# Side-chain chemistry at a minibinder interface with a cupin domain

A surface rich in polar groups is already well served by water, and a binder must compensate for the hydrogen bonds it displaces. The target here, a cupin type-2 domain-containing protein, poses this problem on a patch of strands and loops where acidic, basic and amide side chains mingle with nonpolar rings.

Target sequence: MFTFNKDVTATNCEPGVTRKILCYSDDLMMCEIHFEKGSKGNFHSHKHLQITYVAKGSFEFTIGDETKIVNQGDSVYMPSGVTHGVTCLEEGILCDVFNPMREDFLK

The binder is a 91-residue minibinder that meets this patch mainly through its first and second helices.

Starting binder sequence: INAILRWFRERVGQLRAAMDAGEEPNDEWRDNAEETLVHAIELERRIARLYAAEGTPERARQLAEARRLIRQFKAVIRRIKRGIAEQRANQ

Predicted structure:
Amino acid sequence: MFTFNKDVTATNCEPGVTRKILCYSDDLMMCEIHFEKGSKGNFHSHKHLQITYVAKGSFEFTIGDETKIVNQGDSVYMPSGVTHGVTCLEEGILCDVFNPMREDFLK
Amino acid sequence: INAILRWFRERVGQLRAAMDAGEEPNDEWRDNAEETLVHAIELERRIARLYAAEGTPERARQLAEARRLIRQFKAVIRRIKRGIAEQRANQ
């Protein structure tokens, strides 16, 4: 399956946050999330395993009780059920990969 | 705890500012804010247990802030729901 970024329509998630759903199967989903400076990824938990790669910018992640700043080229792992949230410090792009796929994003 | 309380405080401000600027709220705003409220309530209960075990001034301040944030999230969620209802009434 090929997914060409220019052909994907971004959706508005929250103030200053848009999401493009890229390639996926039942077992894997990749999303590209654009954040304006100061915007936030919701503080939540989910069963899906998640790896996030910082493609651009700078972000403050809170995972459980741990808070750290990550920059372009860094990555973050969220185990199943861990509560996490993020704040965009410098306009950027996160690439999120989920196992299994986020069916809730396809509705 | 303090980092999570800061995240919640900033989130309330962000949602208010977006609506004040005329951005139209949607179902995802509502659903995310309601999920955040669940976590804020869970955090308040955790802080309350810590305060009951050892009632320091810092725990008292944290507890008061958590309770204020819960009230603010409830108000923001109500405002989001009104905004969505008004949009649908105009369709």
């Amino acid at each position: 399956m090929f997914t060409f970024n220019k052909d994907v329509t971004a959706t508005n998630c929250e103030p200053g946050v848009t999401r493009k759903i890229l390639c996926y199967s039942d077992d894997l989903m990749m999303c590209e999330i654009h954040f304006e400076k100061g915007s936030k990824g919701n503080f939540h938990s989910h069963k899906h395993l998640q790896i996030t790669y910082v493609a651009k910018g700078s972000f403050e992640f809170t995972i459980g009780d741990e808070t750290k700043i990550v920059n372009q080229g860094d990555s973050v792992y969220m185990p199943s059920g861990v509560t996490h949230g993020v704040t965009c410090l410098e306009e950027g792009i996160l690439c999120d990969v989920f196992n299994p796929m986020r069916e809730d994003f396809l509705k | 705890i303090n980092a999570i309380l800061r995240w919640f405080r900033e989130r309330v401000g962000q949602l208010r500012a977006a609506m004040d600027a005329g951005e139209e709220p949607n179902d995802e705003w509502r659903d995310n804010a309601e999920e955040t409220l669940v976590h804020a309530i869970e955090l308040e209960r955790r802080i309350a247990r810590l305060y009951a075990a050892e009632g320091t001034p810092e725990r008292a301040r944290q507890l008061a802030e958590a309770r204020r944030l819960i009230r603010q999230f409830k108000a923001v969620i109500r405002r989001i729901k009104r905004g969505i209802a008004e949009q649908r009434a105009n369709q």

Every structure and binding outcome described here comes from computation rather than measurement. Each design is made from the running best, initially the starting sequence, and is compared with it.

## I4T

In the I4T variant, predicted binding is about as strong as in the running best. Binder Ile4, on helix 1, rests against target Phe43 and Thr62, whereas the smaller threonine reaches only Phe43. Contacts gained farther along the helix, with target Gly38 and Lys40, may offset the loss. Ile4 stays.

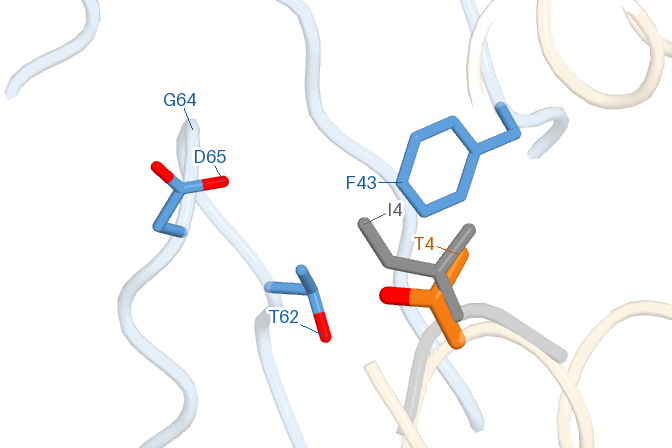
I4T beside target Phe43 and Thr62, with the old side chain in gray, the new one in orange and target residues in blue. In every panel, a dashed line is a polar contact in that particular model; the text counts only contacts that most of the models share.

## E28K and E35W

Computed affinity following E28K and E35W turns out far lower. On helix 2, binder Glu28 originally touches target Cys13 and forms a salt bridge with target Arg19, while binder Glu35 lies against target His44. The mutant cannot be placed reliably on the target. Lysine may repel Arg19, or tryptophan may be too bulky, but the effects cannot be separated. Neither mutation is kept.

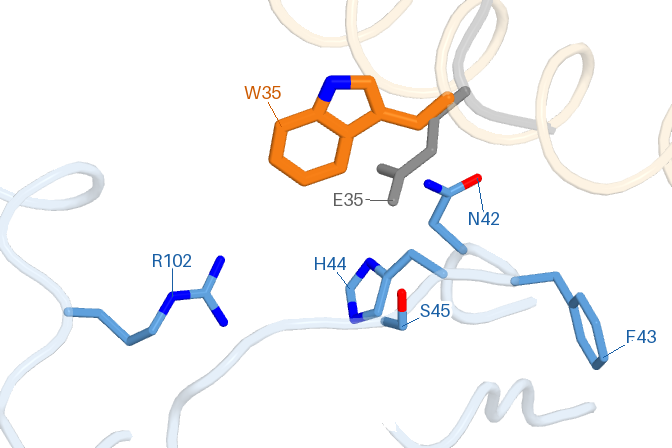
E35W near target Asn42, Phe43, His44 and Ser45.

## R11S

Modeling suggests that, upon R11S, the binder gains affinity for the target. Arg11, on binder helix 1, pairs with target Glu14 and leans on target Lys40; serine merely grazes Lys40. Elsewhere, binder Asn26 gains a hydrogen bond to the backbone of target Asn12, while binder Thr36 loses its bond to target Asn42. Perhaps the salt bridge does not repay the cost of immobilizing and desolvating arginine. R11S is carried forward.

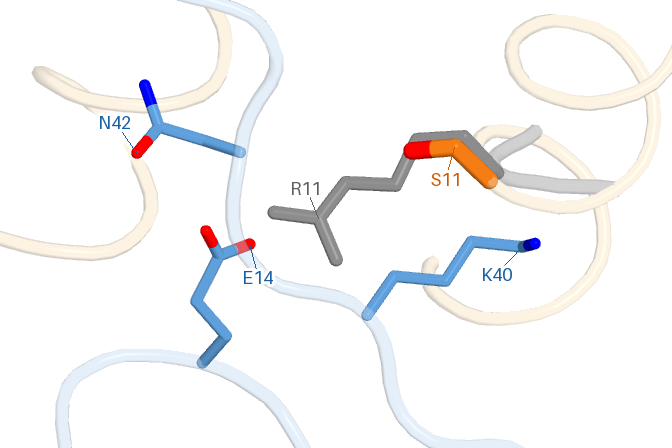
R11S with target Glu14, Lys40 and Asn42.

## W7H

With W7H, the predicted hold of the binder on the target tightens. Binder Trp7, on helix 1, covers target Lys40 through Phe43 and hydrogen-bonds to the backbone of Val86. Histidine contacts target Lys40, Phe43, Gly85 and Val86, and bonds to the Gly41 backbone instead. Its smaller, more polar ring may better suit the main chain that these glycines leave accessible. W7H is kept.

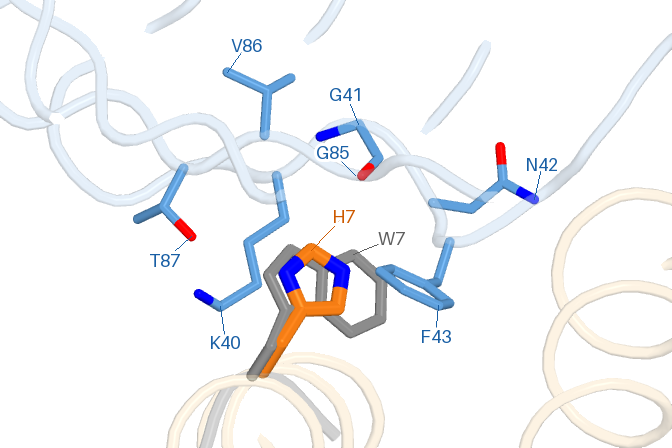
W7H among target Lys40, Gly41, Phe43, Gly85 and Val86.

## Q14N

In the Q14N variant, modeled binding is stronger than in the running best. At this helix 1 position, both amides hydrogen-bond to the backbone of target Gly38, and the only contact change is that binder Glu28 leaves target Thr11. The contacts do not explain the gain, although a shorter side chain may sacrifice less freedom on binding. Asn14 joins the running best.

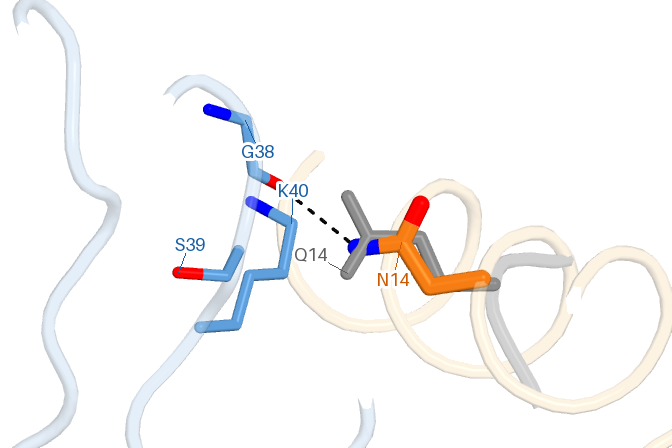
Q14N beside target Gly38, Ser39 and Lys40.

## H39Q

Predicted affinity following H39Q turns out essentially unchanged. His39, on binder helix 2, sits against target His44 and Thr83. Glutamine preserves these contacts, reaches target Phe43 and adds a hydrogen bond to Thr83. Nearby, binder Glu35 changes hydrogen-bond partners and binder Asn32 loses its bond to target Glu14, so gains and losses may cancel. His39 is retained.

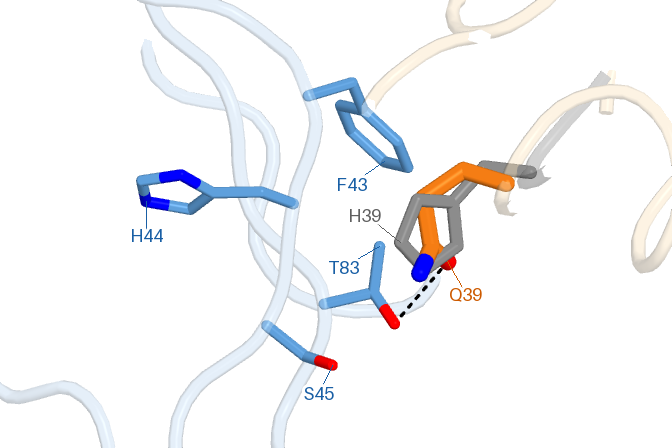
H39Q with target Phe43, His44 and Thr83.

## E28Y

Modeling suggests that, upon E28Y, the binder loses a great deal of affinity. Tyrosine still touches target Cys13 and adds packing and a hydrogen bond with target Glu14, but a neutral ring cannot replace the salt bridge to Arg19. Binder Asn26 and Trp29 also lose their hydrogen bonds to target Asn12. The charge pair and its neighboring bonds appear to outweigh the new contacts, and Glu28 stays.

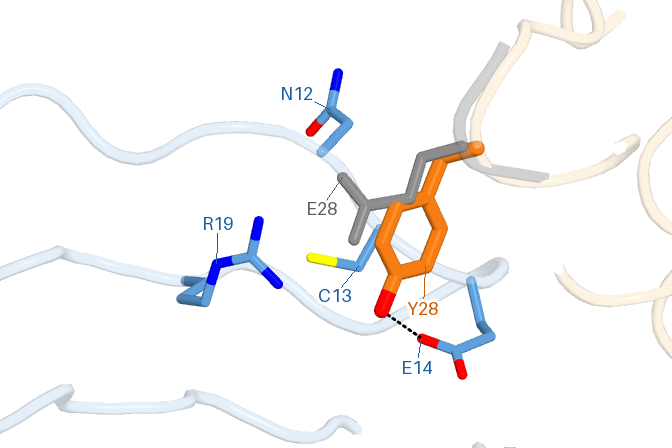
E28Y near target Asn12, Cys13, Glu14 and Arg19.

## R6Y

With R6Y, the computed hold on the target loosens sharply. Arg6, on binder helix 1, forms a salt bridge with Glu60 on a target strand, whereas tyrosine finds no lasting partner. Binder His7 also trades target Lys40 for Thr62, and binder Asn14 lets go of target Gly38. The salt bridge may therefore help position the helix. R6Y is discarded.

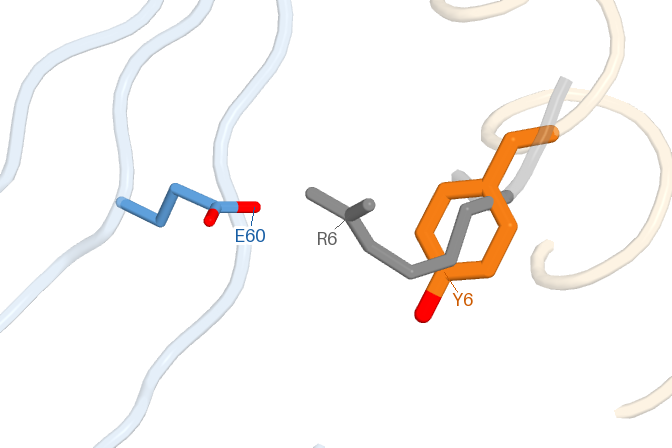
R6Y and target Glu60.

## N32Y

In the N32Y variant, predicted binding is far weaker than in the running best. Binder Asn32, on helix 2, hydrogen-bonds to target Glu14 and the Cys13 backbone, and through its own backbone to target Asn42. Tyrosine remains against Glu14 and Asn42 but makes none of these bonds, and the binder's hydrogen bonds to target Asn12 disappear too. A compact amide seems to fit where a large ring disrupts the network. Asn32 is retained.

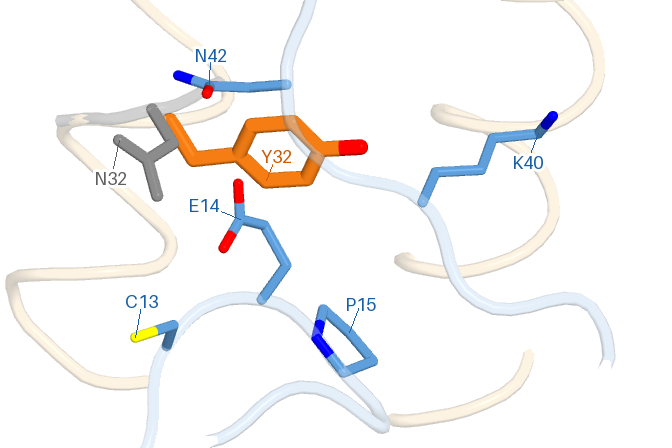
N32Y among target Cys13, Glu14 and Asn42.

## A18L

Modeled affinity following A18L turns out much lower. Both alanine and leucine, on binder helix 1, contact Pro15 in a target loop. With leucine, however, binder Asn26 loses its bonds to target Asn12, and binder Glu28 its salt bridge to target Arg19. The added bulk plausibly acts as a wedge, separating polar partners elsewhere. Ala18 stays.

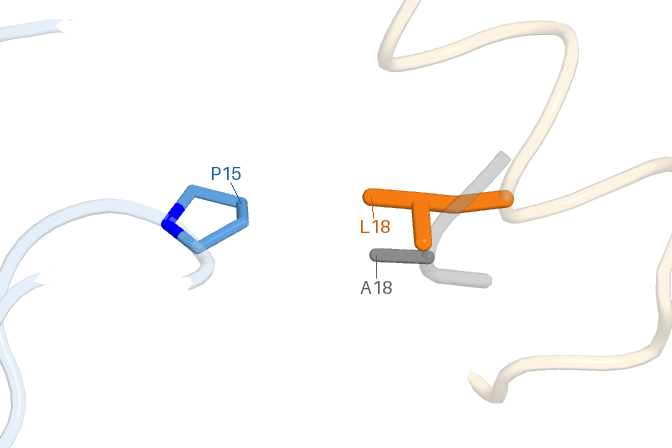
A18L beside target Pro15.

## W29L

Modeling suggests that, upon W29L, the binder suffers a large loss of affinity. Trp29, on binder helix 2, lies across target Glu14 and Pro15 and hydrogen-bonds to Asn12. Leucine only brushes target Cys13 through Pro15, and binder Asn26 loses a bond to Asn12 as well. Hydrophobicity alone seems insufficient: an indole offers both a flat face for proline and a hydrogen-bond donor. W29L is set aside.

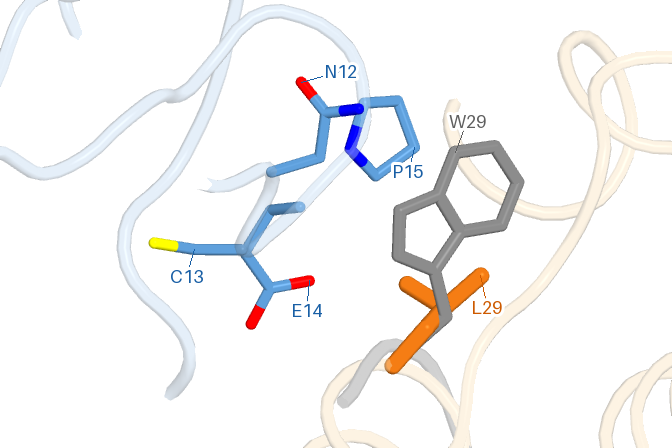
W29L with target Asn12, Cys13, Glu14 and Pro15.

## A3D and S11Y

With A3D and S11Y together, the predicted hold on the target tightens. Near the start of helix 1, Asp3 keeps alanine's contact with target Thr67 and adds a hydrogen bond to it. Where binder Ser11 scarcely reaches target Lys40, tyrosine fits against target Glu14, Lys40 and Asn42 and hydrogen-bonds to Glu14. It may fill this space without the charge and flexibility of the original arginine, but neither mutation can be credited alone. Both are carried forward.

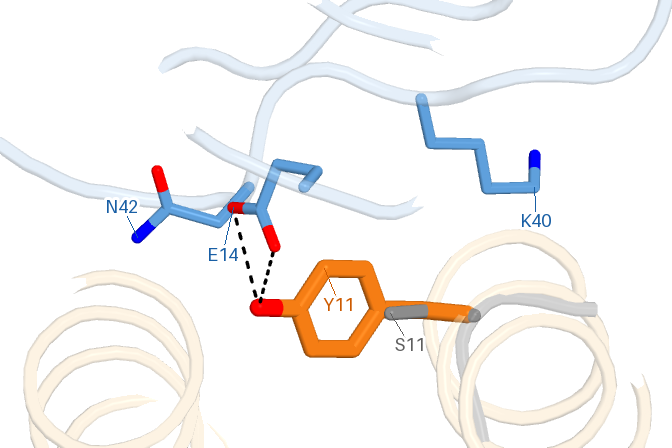
S11Y among target Glu14, Lys40 and Asn42.

## T36D

In the T36D variant, computed binding is weaker than in the running best. There, Thr36 on binder helix 2 again hydrogen-bonds to target Asn42. Aspartate instead touches target Asn42 and Phe43 and bonds to the Phe43 backbone. Stripping water from a carboxylate beside a nonpolar ring may cost more than these contacts return. Thr36 stays.

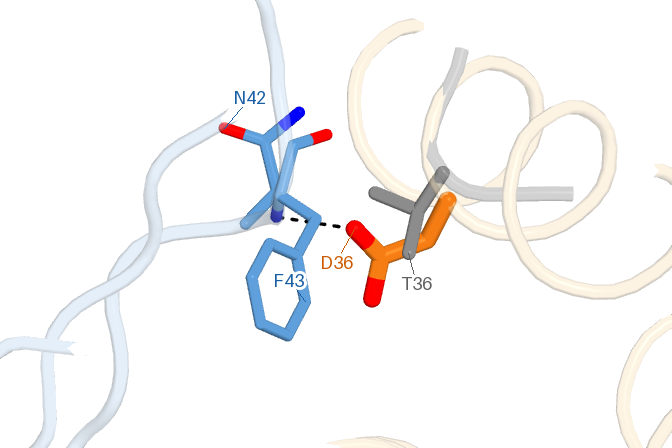
T36D beside target Asn42 and Phe43.

## R6N and E10D

Predicted affinity following R6N and E10D turns out lower. Both mutations shorten a helix 1 side chain and remove a salt bridge. Binder Asn6 has no stable contact to replace the pairing with target Glu60, and binder Asp10 touches target Lys40 without pairing with its charge. The R6Y result makes the loss of Arg6 a plausible cause, though this design does not isolate it. Neither mutation is kept.

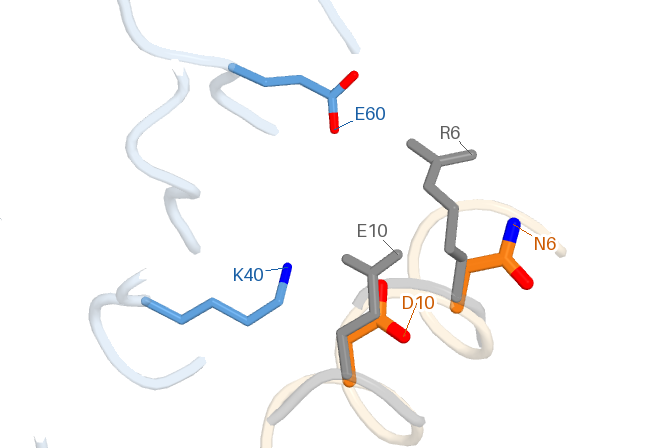
R6N and E10D with target Lys40 and Glu60.

## W29D

Modeling suggests that, upon W29D, the binder's affinity falls steeply. Aspartate removes the ring that covers target Glu14 and Pro15 and bonds to target Asn12, and no dependable bound arrangement emerges. Repulsion from Glu14 may contribute, but since neutral leucine also fares badly, loss of the indole is the simpler inference. Trp29 is retained.

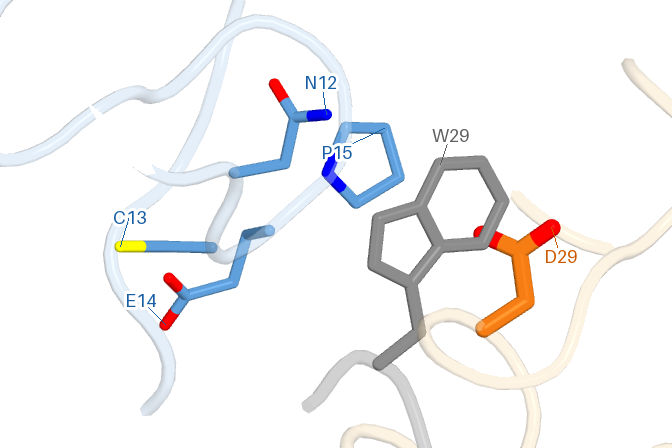
W29D near target Asn12, Glu14 and Pro15.

## H7W

With H7W, the modeled hold on the target loosens. In the running best, binder His7 contacts target Lys40 and Gly85. The restored tryptophan spreads over target Lys40 through Phe43 and hydrogen-bonds to Thr87, but binder Asp3 parts from target Thr67. The larger ring may displace the start of the helix. Histidine, now favored in both sequence backgrounds, stays.

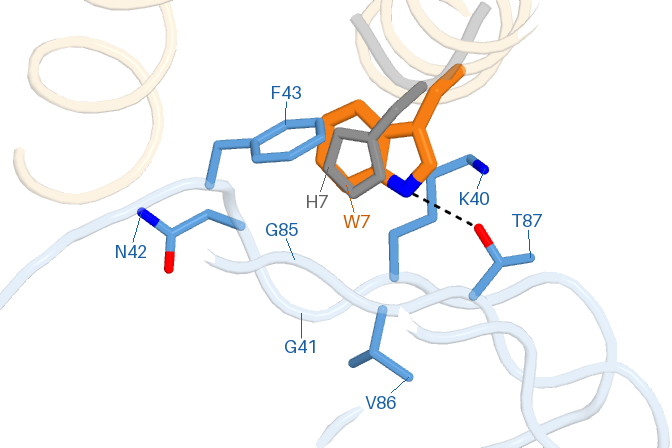
H7W among target Lys40, Phe43, Gly85 and Thr87.

## E10G

In the E10G variant, binding is predicted to be about as strong as in the running best. Glycine gives up the packing and salt bridge between binder Glu10 and target Lys40, leaving only a glancing contact. Meanwhile, binder His7 regains its bond to the target Gly41 backbone, and binder Glu28 reaches target Thr11. Either the salt bridge contributes little or these gains compensate for it. E10G is not adopted.

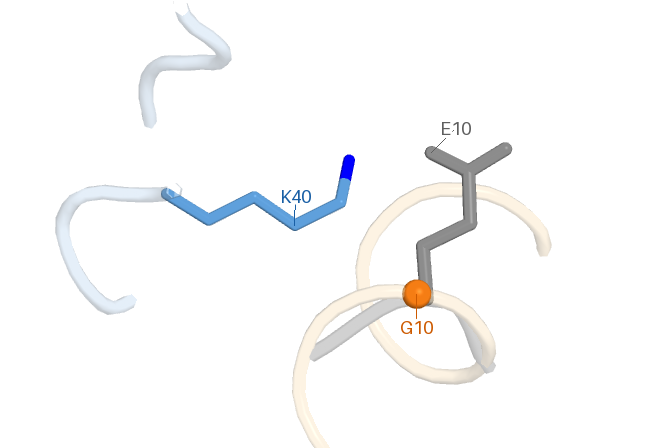
E10G beside target Lys40.

## A3D, W7H, R11Y and Q14N combined

The best design overall carries A3D, W7H, Q14N and, by way of serine, R11Y. Its predicted binding is far better than that of the starting sequence, and its interface is modeled with confidence.

Final binder sequence: INDILRHFREYVGNLRAAMDAGEEPNDEWRDNAEETLVHAIELERRIARLYAAEGTPERARQLAEARRLIRQFKAVIRRIKRGIAEQRANQ

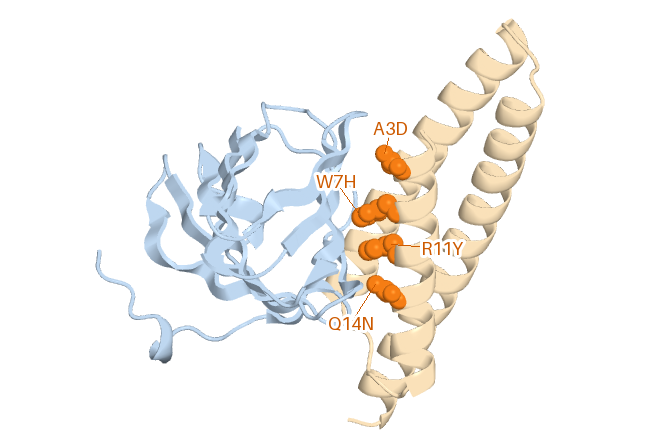
The final complex, with the target in pale blue, the binder in pale orange and side chains that differ from the start as orange spheres.

## What this target wants from a binder

On binder helix 2, the predictions favor an acid at position 28 facing target Arg19, tryptophan at 29 over target Pro15, and a small amide at 32 bonding to target Cys13 and Glu14. Every design that alters these positions fares much worse. Several large losses also coincide with broken bonds between Asn26, in a binder loop, and target Asn12. That link seems worth preserving, although Asn26 itself is never mutated.

On binder helix 1, they favor arginine at position 6 opposite target Glu60, histidine over tryptophan at 7, asparagine over glutamine at 14, and a small alanine at 18 against target Pro15. Aspartate at 3 and tyrosine at 11 are favored as a pair, hydrogen-bonding to target Thr67 and Glu14 respectively. Binder positions 4, 10 and 39 appear more tolerant, accepting threonine, glycine and glutamine respectively with little predicted change.

The predictions argue against bulk at binder positions 18 and 32, a carboxylate in place of Thr36, and removal of the charges at 6 and 28. Salt bridges are not equally valuable, however, since those from binder Glu10 and the original Arg11 can go without a predicted penalty. A new contact is best judged together with whatever it displaces elsewhere in the interface.